Designing a minibinder against a squalene cyclase C-terminal domain-containing protein

The target was a squalene cyclase C-terminal domain-containing protein from the Terrabacteria group.

Target sequence: MDFEKAERFIWRNGRLLERRIFEFVFHDGTKNNMLRAIKAYQNDDGGFGNAIEPDLRTPESQPLYTEFALRTLYDCNIKDAELANQACDYVALYADLSRGIPKIFPSSSYFPRAERISSRIYNDSHTILTAFCLLESLPQTDYVKELFGKLSSELIQANFFCLEARPQDNGLTPLDFSPLSNSYCRDIFSQTTINEHLKVMESQQEADGGYLIQWEPPGEMAKLEWRAHKTLKSLITLHFQN

Starting binder: MKVNLDDLTDEEKRELLAELEEMAKEAMKEMDDGDDDDPRGFFKMFQIVILYAAVERQLEAREEEEEEEEEE

Structure prediction before any mutation:
Amino acid sequence: MDFEKAERFIWRNGRLLERRIFEFVFHDGTKNNMLRAIKAYQNDDGGFGNAIEPDLRTPESQPLYTEFALRTLYDCNIKDAELANQACDYVALYADLSRGIPKIFPSSSYFPRAERISSRIYNDSHTILTAFCLLESLPQTDYVKELFGKLSSELIQANFFCLEARPQDNGLTPLDFSPLSNSYCRDIFSQTTINEHLKVMESQQEADGGYLIQWEPPGEMAKLEWRAHKTLKSLITLHFQN
Amino acid sequence: MKVNLDDLTDEEKRELLAELEEMAKEAMKEMDDGDDDDPRGFFKMFQIVILYAAVERQLEAREEEEEEEEEE
Repeated sequence: MDFEKAERFIWRNGRLLERRIFEFVFHDGTKNNMLRAIKAYQNDDGGFGNAIEPDLRTPESQPLYTEFALRTLYDCNIKDAELANQACDYVALYADLSRGIPKIFPSSSYFPRAERISSRIYNDSHTILTAFCLLESLPQTDYVKELFGKLSSELIQANFFCLEARPQDNGLTPLDFSPLSNSYCRDIFSQTTINEHLKVMESQQEADGGYLIQWEPPGEMAKLEWRAHKTLKSLITLHFQN
Repeated sequence: MKVNLDDLTDEEKRELLAELEEMAKEAMKEMDDGDDDDPRGFFKMFQIVILYAAVERQLEAREEEEEEEEEE
């Protein structure tokens, strides 16, 4: 891993959001300034919007955006109970156990979006990671611990989960769930498994210092936003997971 | 099932938590019995966890408000 090249890539192509996270994690940036950068995407209804998740360009609040904010905190092991509560409250307003939880609303159809964002309800494997983020935010009662254990067991057996490290990775990996050595999900995976995935991740840095994404965002600026975000997450993981 | 949490009493919220726990047990059984390529059980678990978290936090917030009011 070339840390200096990754830093330059993030600085040149990252949003204020990625820069404030970088400053908080690696330099003298404050947690408060980083949280302000995240909360700048929050709308008056308590939901997140304004293209915080680069695959979607609508300013109106969408559950997908709230998920992105939660995952951003989780990936950096940043605890903020107020933000976690607001995220849960927003998504719960629209939950419907017979129909599903909306991922995006019809208002999104007036704006560009990545083709991979094709469903209006949560029906993909990323919902599992969000469930673990929410479990972390709860009091760790015997029931929550039991649920964690059951979800963990099912996850490692699922065919869509990439437990084994492979250079071409199209699905969720142990590093998506345990990006850091102190991640909530860390104990699901052996150190050997983590190390194999770190080796693959380290090998994937591009000559420009950044990381590629495996899908097509809605335009070149969205692509650079995503690459900068992924580069930041990869840099944090490689620097602190060891 | 669509739920408006603002309309529920604290007792109704606790009953909902118990229902969500039973639904989680059923969803887990479905994941054990289902196709490894099909994430349907995980979708169901995600929905259950979201509602559980929202209800649990609302009950916690009520307890904190009651404690603060007693300190007047």

Every structure and outcome described here was computed, and no affinity was measured.

1. The first variant combined P39L, L51P and Q58Y, and it underperformed the starting design badly in silico. In the binder's second helix, Leu51 had rested against the target's Ala95 and Leu97, Gln58 had grazed target Asp89, and Pro39 had no stable partner. The variant could not be placed reliably on the target. A mid-helix proline breaks backbone hydrogen bonding, so L51P was a plausible cause, though it was not tested alone.

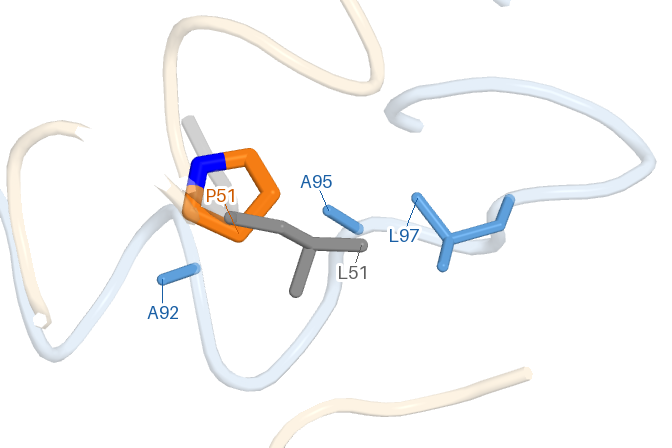
L51P beside target Ala92, Ala95 and Leu97, with the old side chain gray, the new one orange and target residues blue. In every panel, a dashed line is a polar contact in that particular model; a bond that most other predictions lack is treated as absent in the text.

2. E21N, M23F and L51F together were expected to hurt. In the binder's first helix, Glu21 had leaned on target Tyr143, while Met23 shared target Leu97 with binder Leu51. Again no dependable binding mode emerged. Rigid rings may have crowded Leu97, but that remained a guess, and the starting design stayed.

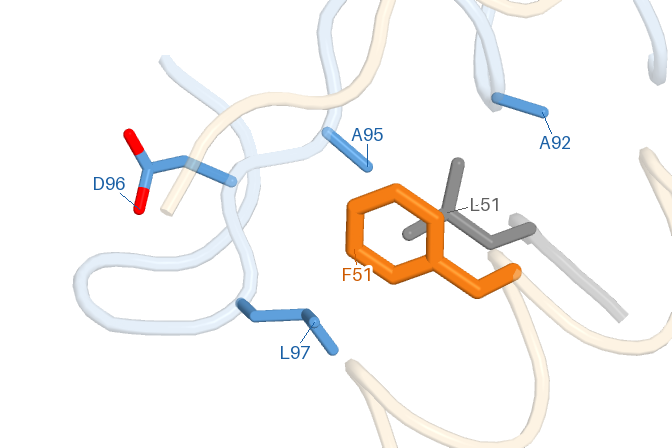
L51F with target Ala92, Ala95, Asp96 and Leu97.

3. With A53Y and E56Y, the variant outperformed the starting design in silico. Both second-helix positions had touched only target Leu138. Tyr53 now also reached target Cys88 and Leu134, and Tyr56 added target Pro139. Aromatic rings probably covered this largely nonpolar patch better than a methyl group and a carboxylate, even though binder Arg57 gave up hydrogen bonds to target Asn85 and Ser137. Both replacements were carried forward.

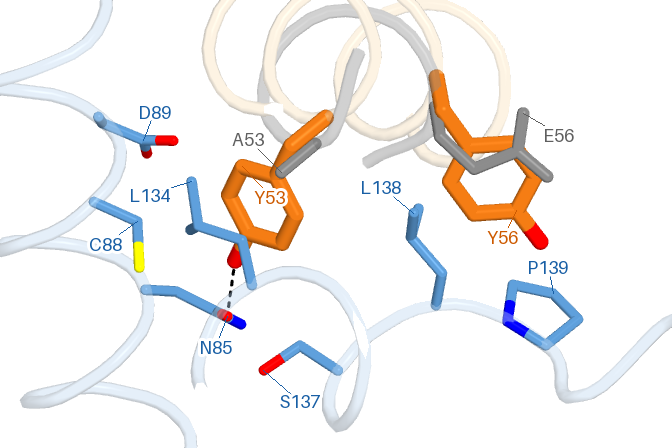
A53Y and E56Y near target Cys88, Leu134, Leu138 and Pro139.

4. M28W and A54W were expected to reduce affinity relative to the best design so far. Binder Met28, in the first helix, had lain across target Leu147 and Lys150, whereas tryptophan kept only Lys150. Binder Trp54 went further than alanine, packing against target Asp89 and Ala92 and hydrogen bonding to the aspartate. Perhaps losing the leucine outweighed this gain. Neither replacement was kept.

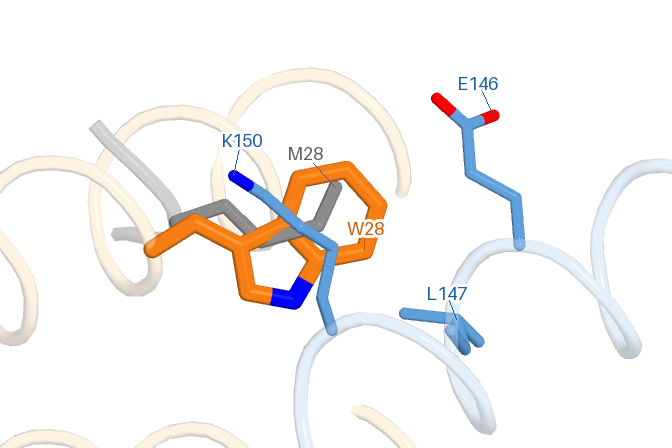
M28W with target Glu146, Leu147 and Lys150.

5. Next came G41F, F43T and F46Y, early in the second helix, and they were expected to enhance affinity. Binder Gly41 had made no lasting contact, but phenylalanine reached target Leu151 and Glu154. The smaller Thr43 held on to target Asn123 and let go of Asp124. Tyr46 kept target Ile101 and Thr127 while trading Ala131 for Thr130. The new nonpolar cover at position 41 may have contributed, but credit belonged to the set, which entered the best design so far.

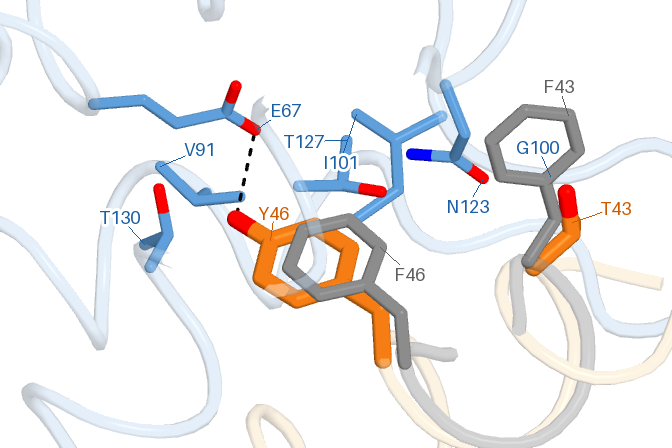
F46Y and F43T near target Ile101, Asn123, Thr127 and Thr130.

6. A variant carrying E21V, I50W and A54N underperformed in silico. Binder Ile50 had sat among target Cys88, Val91 and Leu134. Tryptophan kept Leu134 but otherwise shifted to Ala95, Ile101 and Thr127, suggesting that it was too large for the original spot. Binder Val21 added target Glu146 and Leu147 to its Tyr143 contact, and Asn54 only brushed target Ala92. Meanwhile binder Met28, Phe41 and Leu51 lost nonpolar partners. The variant was dropped.

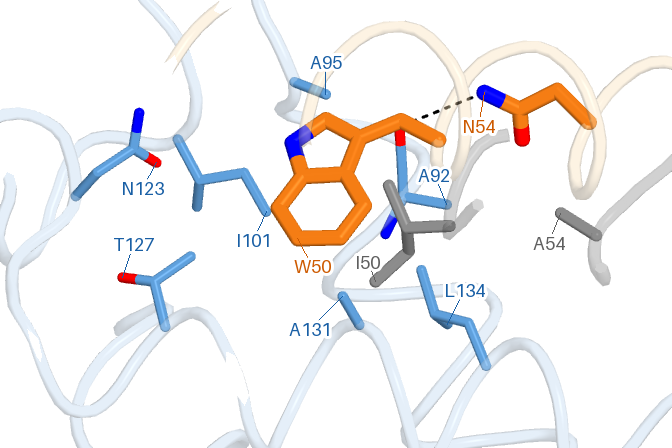
I50W and A54N near target Ala92, Ala95, Ile101, Thr127 and Leu134.

7. M28E, Y46H and I50V were expected to hurt as a group. Binder Glu28 formed a salt bridge with target Lys150, but binder Asp32 lost its own bridge to that lysine. Glu28 also abandoned target Leu147 and sat near the like charge of target Glu146, a plausible penalty. Binder His46 gave up target Thr130 and hydrogen bonded to the backbone of target Ile101. Val50 kept target Leu134 but exchanged Cys88 and Val91 for Ala92, Leu97 and Ile101. Nothing was carried forward.

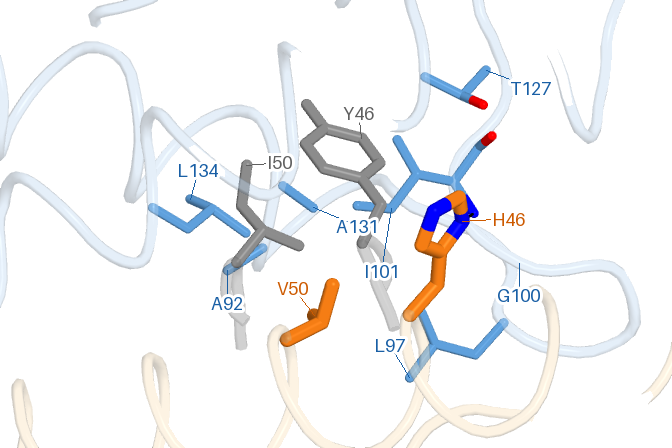
Y46H and I50V near target Ala92, Leu97, Ile101, Thr127 and Leu134.

8. The first-helix pair A24I and M31F was expected to reduce affinity sharply. Ile24 pressed on target Tyr143 and Leu147, which alanine had only skimmed, and binder Met28 lost Leu147. Phe31 hardly reached target Glu154, where methionine had packed. The branched isoleucine may have displaced its neighbor, although these modest changes did not explain so large a drop.

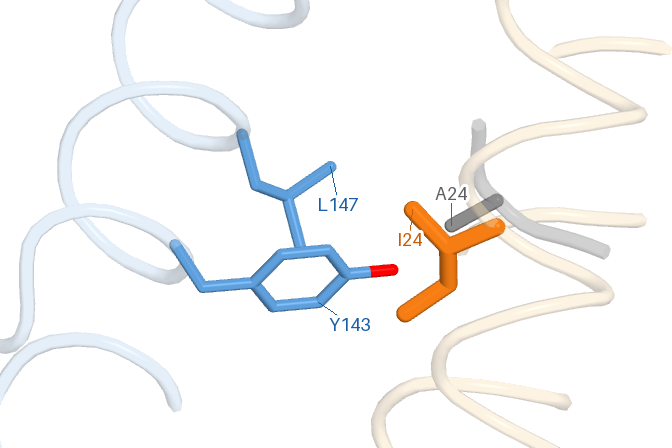
A24I with target Tyr143 and Leu147.

9. L20E with Y56W fell far short of the best design so far in silico. Binder position 20 only grazed target Tyr143, as leucine or glutamate, and Trp56 touched the same target Leu138 and Pro139 as tyrosine. Farther away, binder Phe41 lost target Leu151, and Ile50 moved from target Cys88 and Val91 to Ala95 and Ile101. The binder may have settled differently, but the edited positions offered no clear explanation.

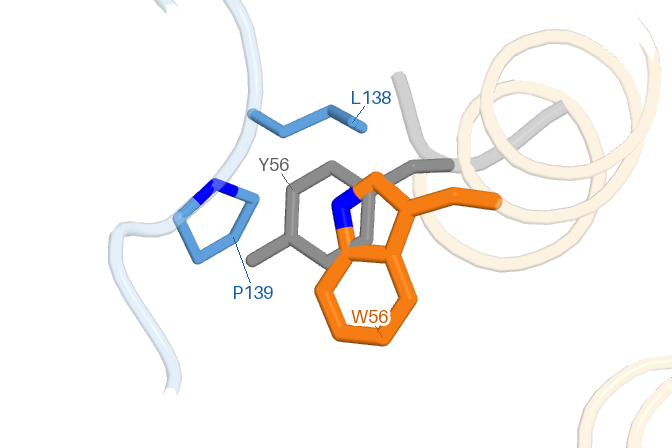
Y56W with target Leu138 and Pro139.

10. I48L and A54N, both in the second helix, were expected to hurt severely. Binder position 48 had no consistent target contact before or after. Asn54 packed against target Ala92, which alanine had only brushed, while binder Leu51 lost Ala92 and Tyr53 lost target Asn85. Every variant that enlarged position 54 had underperformed, hinting at limited room, though each carried other replacements too.

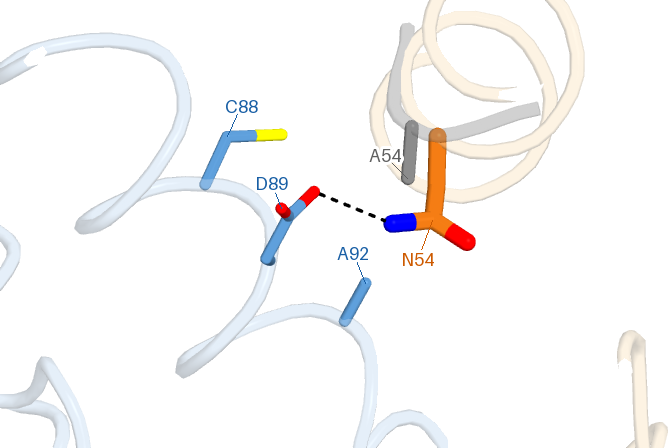
A54N with target Cys88, Asp89 and Ala92.

11. K2I, E21L and M31Y were expected to leave affinity about unchanged. In the binder's opening loop, lysine had skimmed target Leu93, Tyr94 and Ala95, and isoleucine settled on target Asp96. Binder Leu21 and Tyr31 kept their predecessors' partners, target Tyr143 and Glu154. Because a ring was tolerated at position 31 here, A24I became the likelier culprit in variant 8. The best design so far stayed.

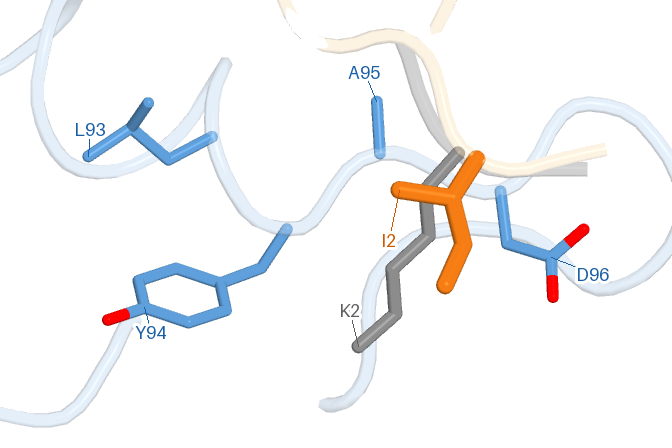
K2I with target Leu93, Tyr94, Ala95 and Asp96.

12. Y46H returned alongside Q47T, and the pair was expected to help. Binder Tyr46 had packed against target Ile101, Thr127 and Thr130, whereas histidine hydrogen bonded to target Glu67, Asn123 and Thr127 while still touching Ile101. Binder Thr47 gave up glutamine's hydrogen bonds to the backbone of target Asp96 and Leu97, kept packing on Leu97 and Ile101, and bonded to Asn123. Histidine can both donate and accept hydrogen bonds, which suits this polar cluster. It had not made these bonds in variant 7, so the shorter neighbor may have let it turn toward them. Both replacements were kept.

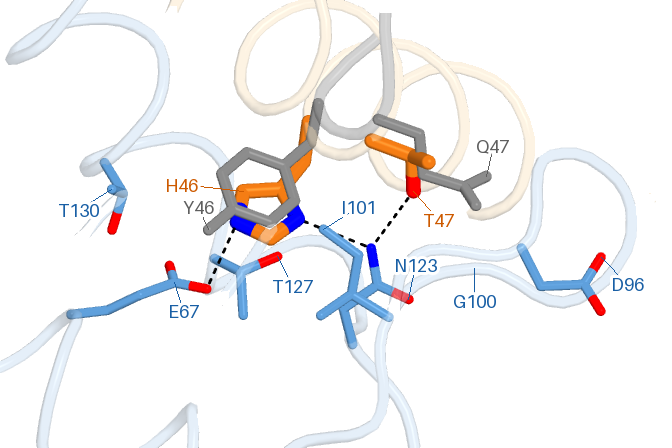
Y46H and Q47T near target Glu67, Ile101, Asn123 and Thr127.

13. A24S and I50V performed about as well in silico as the best design so far. Binder Ser24 replaced alanine's packing on target Tyr143 with a hydrogen bond. The shorter Val50 kept target Val91 and Ile101 but lost Ala92 and Leu134. Binder Val49 picked up Leu134, possibly compensating. The replacements were not adopted.

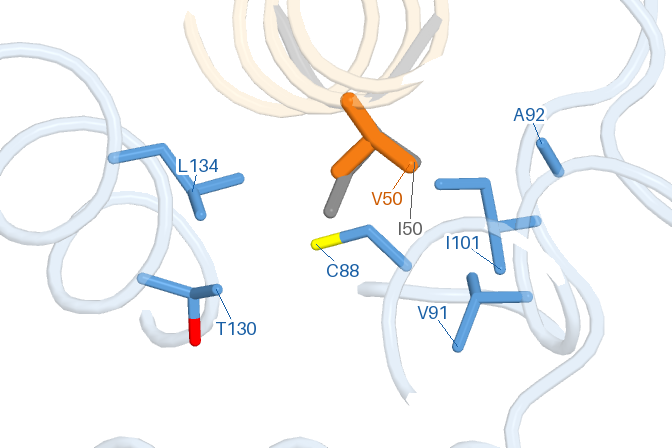
I50V with target Val91, Ala92, Ile101 and Leu134.

14. M23R, D38R and I50V were expected neither to help nor to hurt. Binder Arg23 lay against target Leu97 as methionine had, and Val50 kept all of isoleucine's partners. At the start of the second helix, Asp38 had faced the like charge of target Glu154. Arginine made a salt bridge there and hydrogen bonded to the backbone of target Glu154 and Gln157. Binder Phe42, however, lost target Ser125 and Leu155, which may have offset the better charge pairing. The best design so far stood.

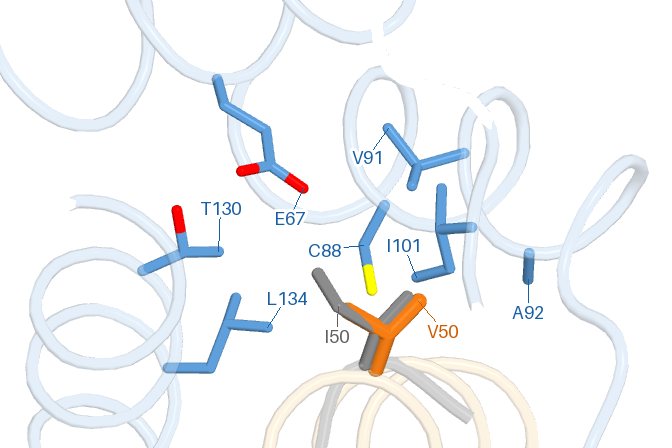
I50V near target Val91, Ala92, Ile101 and Leu134.

15. For T47A and Y53A, a large loss of affinity was expected. Binder Tyr53 had spanned target Ala84, Asn85, Cys88, Leu134, Ser137 and Leu138, hydrogen bonding to Asn85, and alanine retained only Leu138. Binder Ala47 kept target Leu97 but lost Ile101 and the bond to Asn123. Both truncations removed packing and polar contacts, so either could have mattered, and neither was kept.

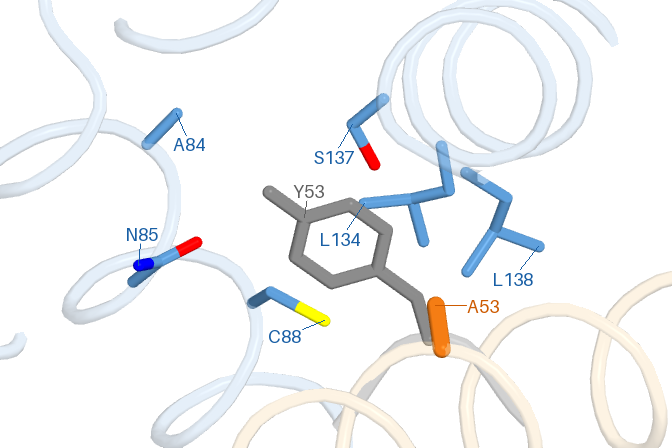
Y53A with target Ala84, Asn85, Cys88, Leu134, Ser137 and Leu138.

16. A24S and K25N made no appreciable difference in silico. Binder Ser24 again hydrogen bonded to target Tyr143. Lys25 had had no regular partner, and asparagine only grazed target Tyr143 and Glu146, while binder Met45 lost target Leu147. Small polar replacements seemed tolerated on this stretch of the first helix, without any gain.

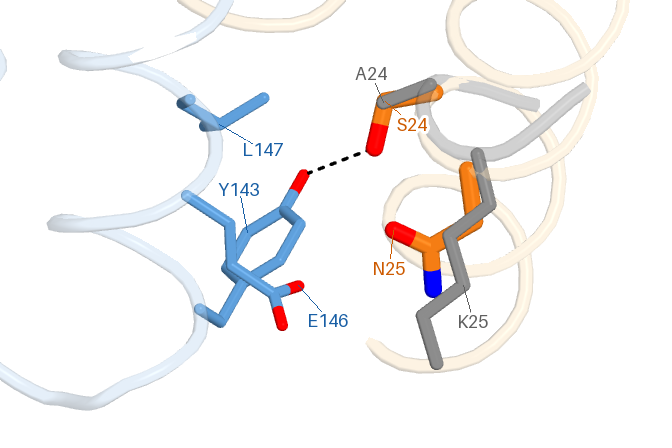
A24S and K25N with target Tyr143, Glu146 and Leu147.

The best design overall was variant 12, which differed from the start by G41F, F43T, F46H, Q47T, A53Y and E56Y. It far outperformed the starting design in silico, and its interface was predicted with confidence.

Final binder: MKVNLDDLTDEEKRELLAELEEMAKEAMKEMDDGDDDDPRFFTKMHTIVILYYAVYRQLEAREEEEEEEEEE

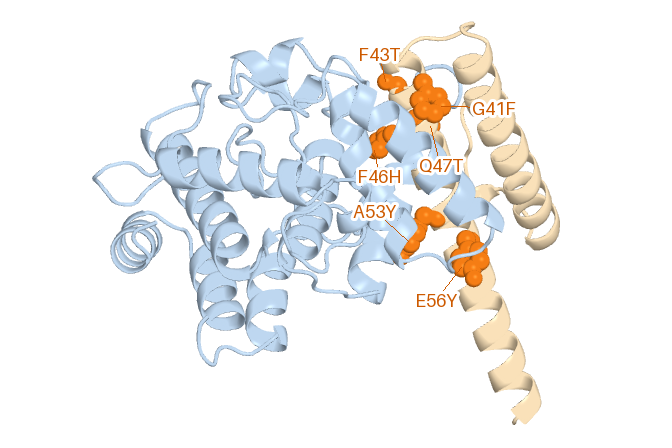
The final complex, with the target pale blue, the binder pale orange and side chains that differ from the start as orange spheres.

The predictions favored an interface carried by the binder's second helix, though replacements were always judged in groups. At one end, binder Phe41 and Phe42 covered the target around Leu151 and Leu155. In the middle, His46 and Thr47 supplied compact hydrogen-bonding groups for target Glu67, Asn123 and Thr127. Aliphatic side chains followed, with isoleucine or valine at position 50 against target Val91 and Ile101, and Leu51 against Ala95 and Leu97. At the other end, Tyr53 and Tyr56 covered the patch around target Leu138, with Tyr53 also bonding to Asn85. On the first helix, the predictions favored a small residue at position 24 beside target Tyr143 and methionine at 28 over Leu147.

The predictions disfavored variants with proline or phenylalanine at binder position 51, tryptophan at 28, 50 or 56, glutamate at 28, larger side chains at 54, or alanine at both 47 and 53. An added salt bridge or hydrogen bond was often not enough when nonpolar packing was lost nearby.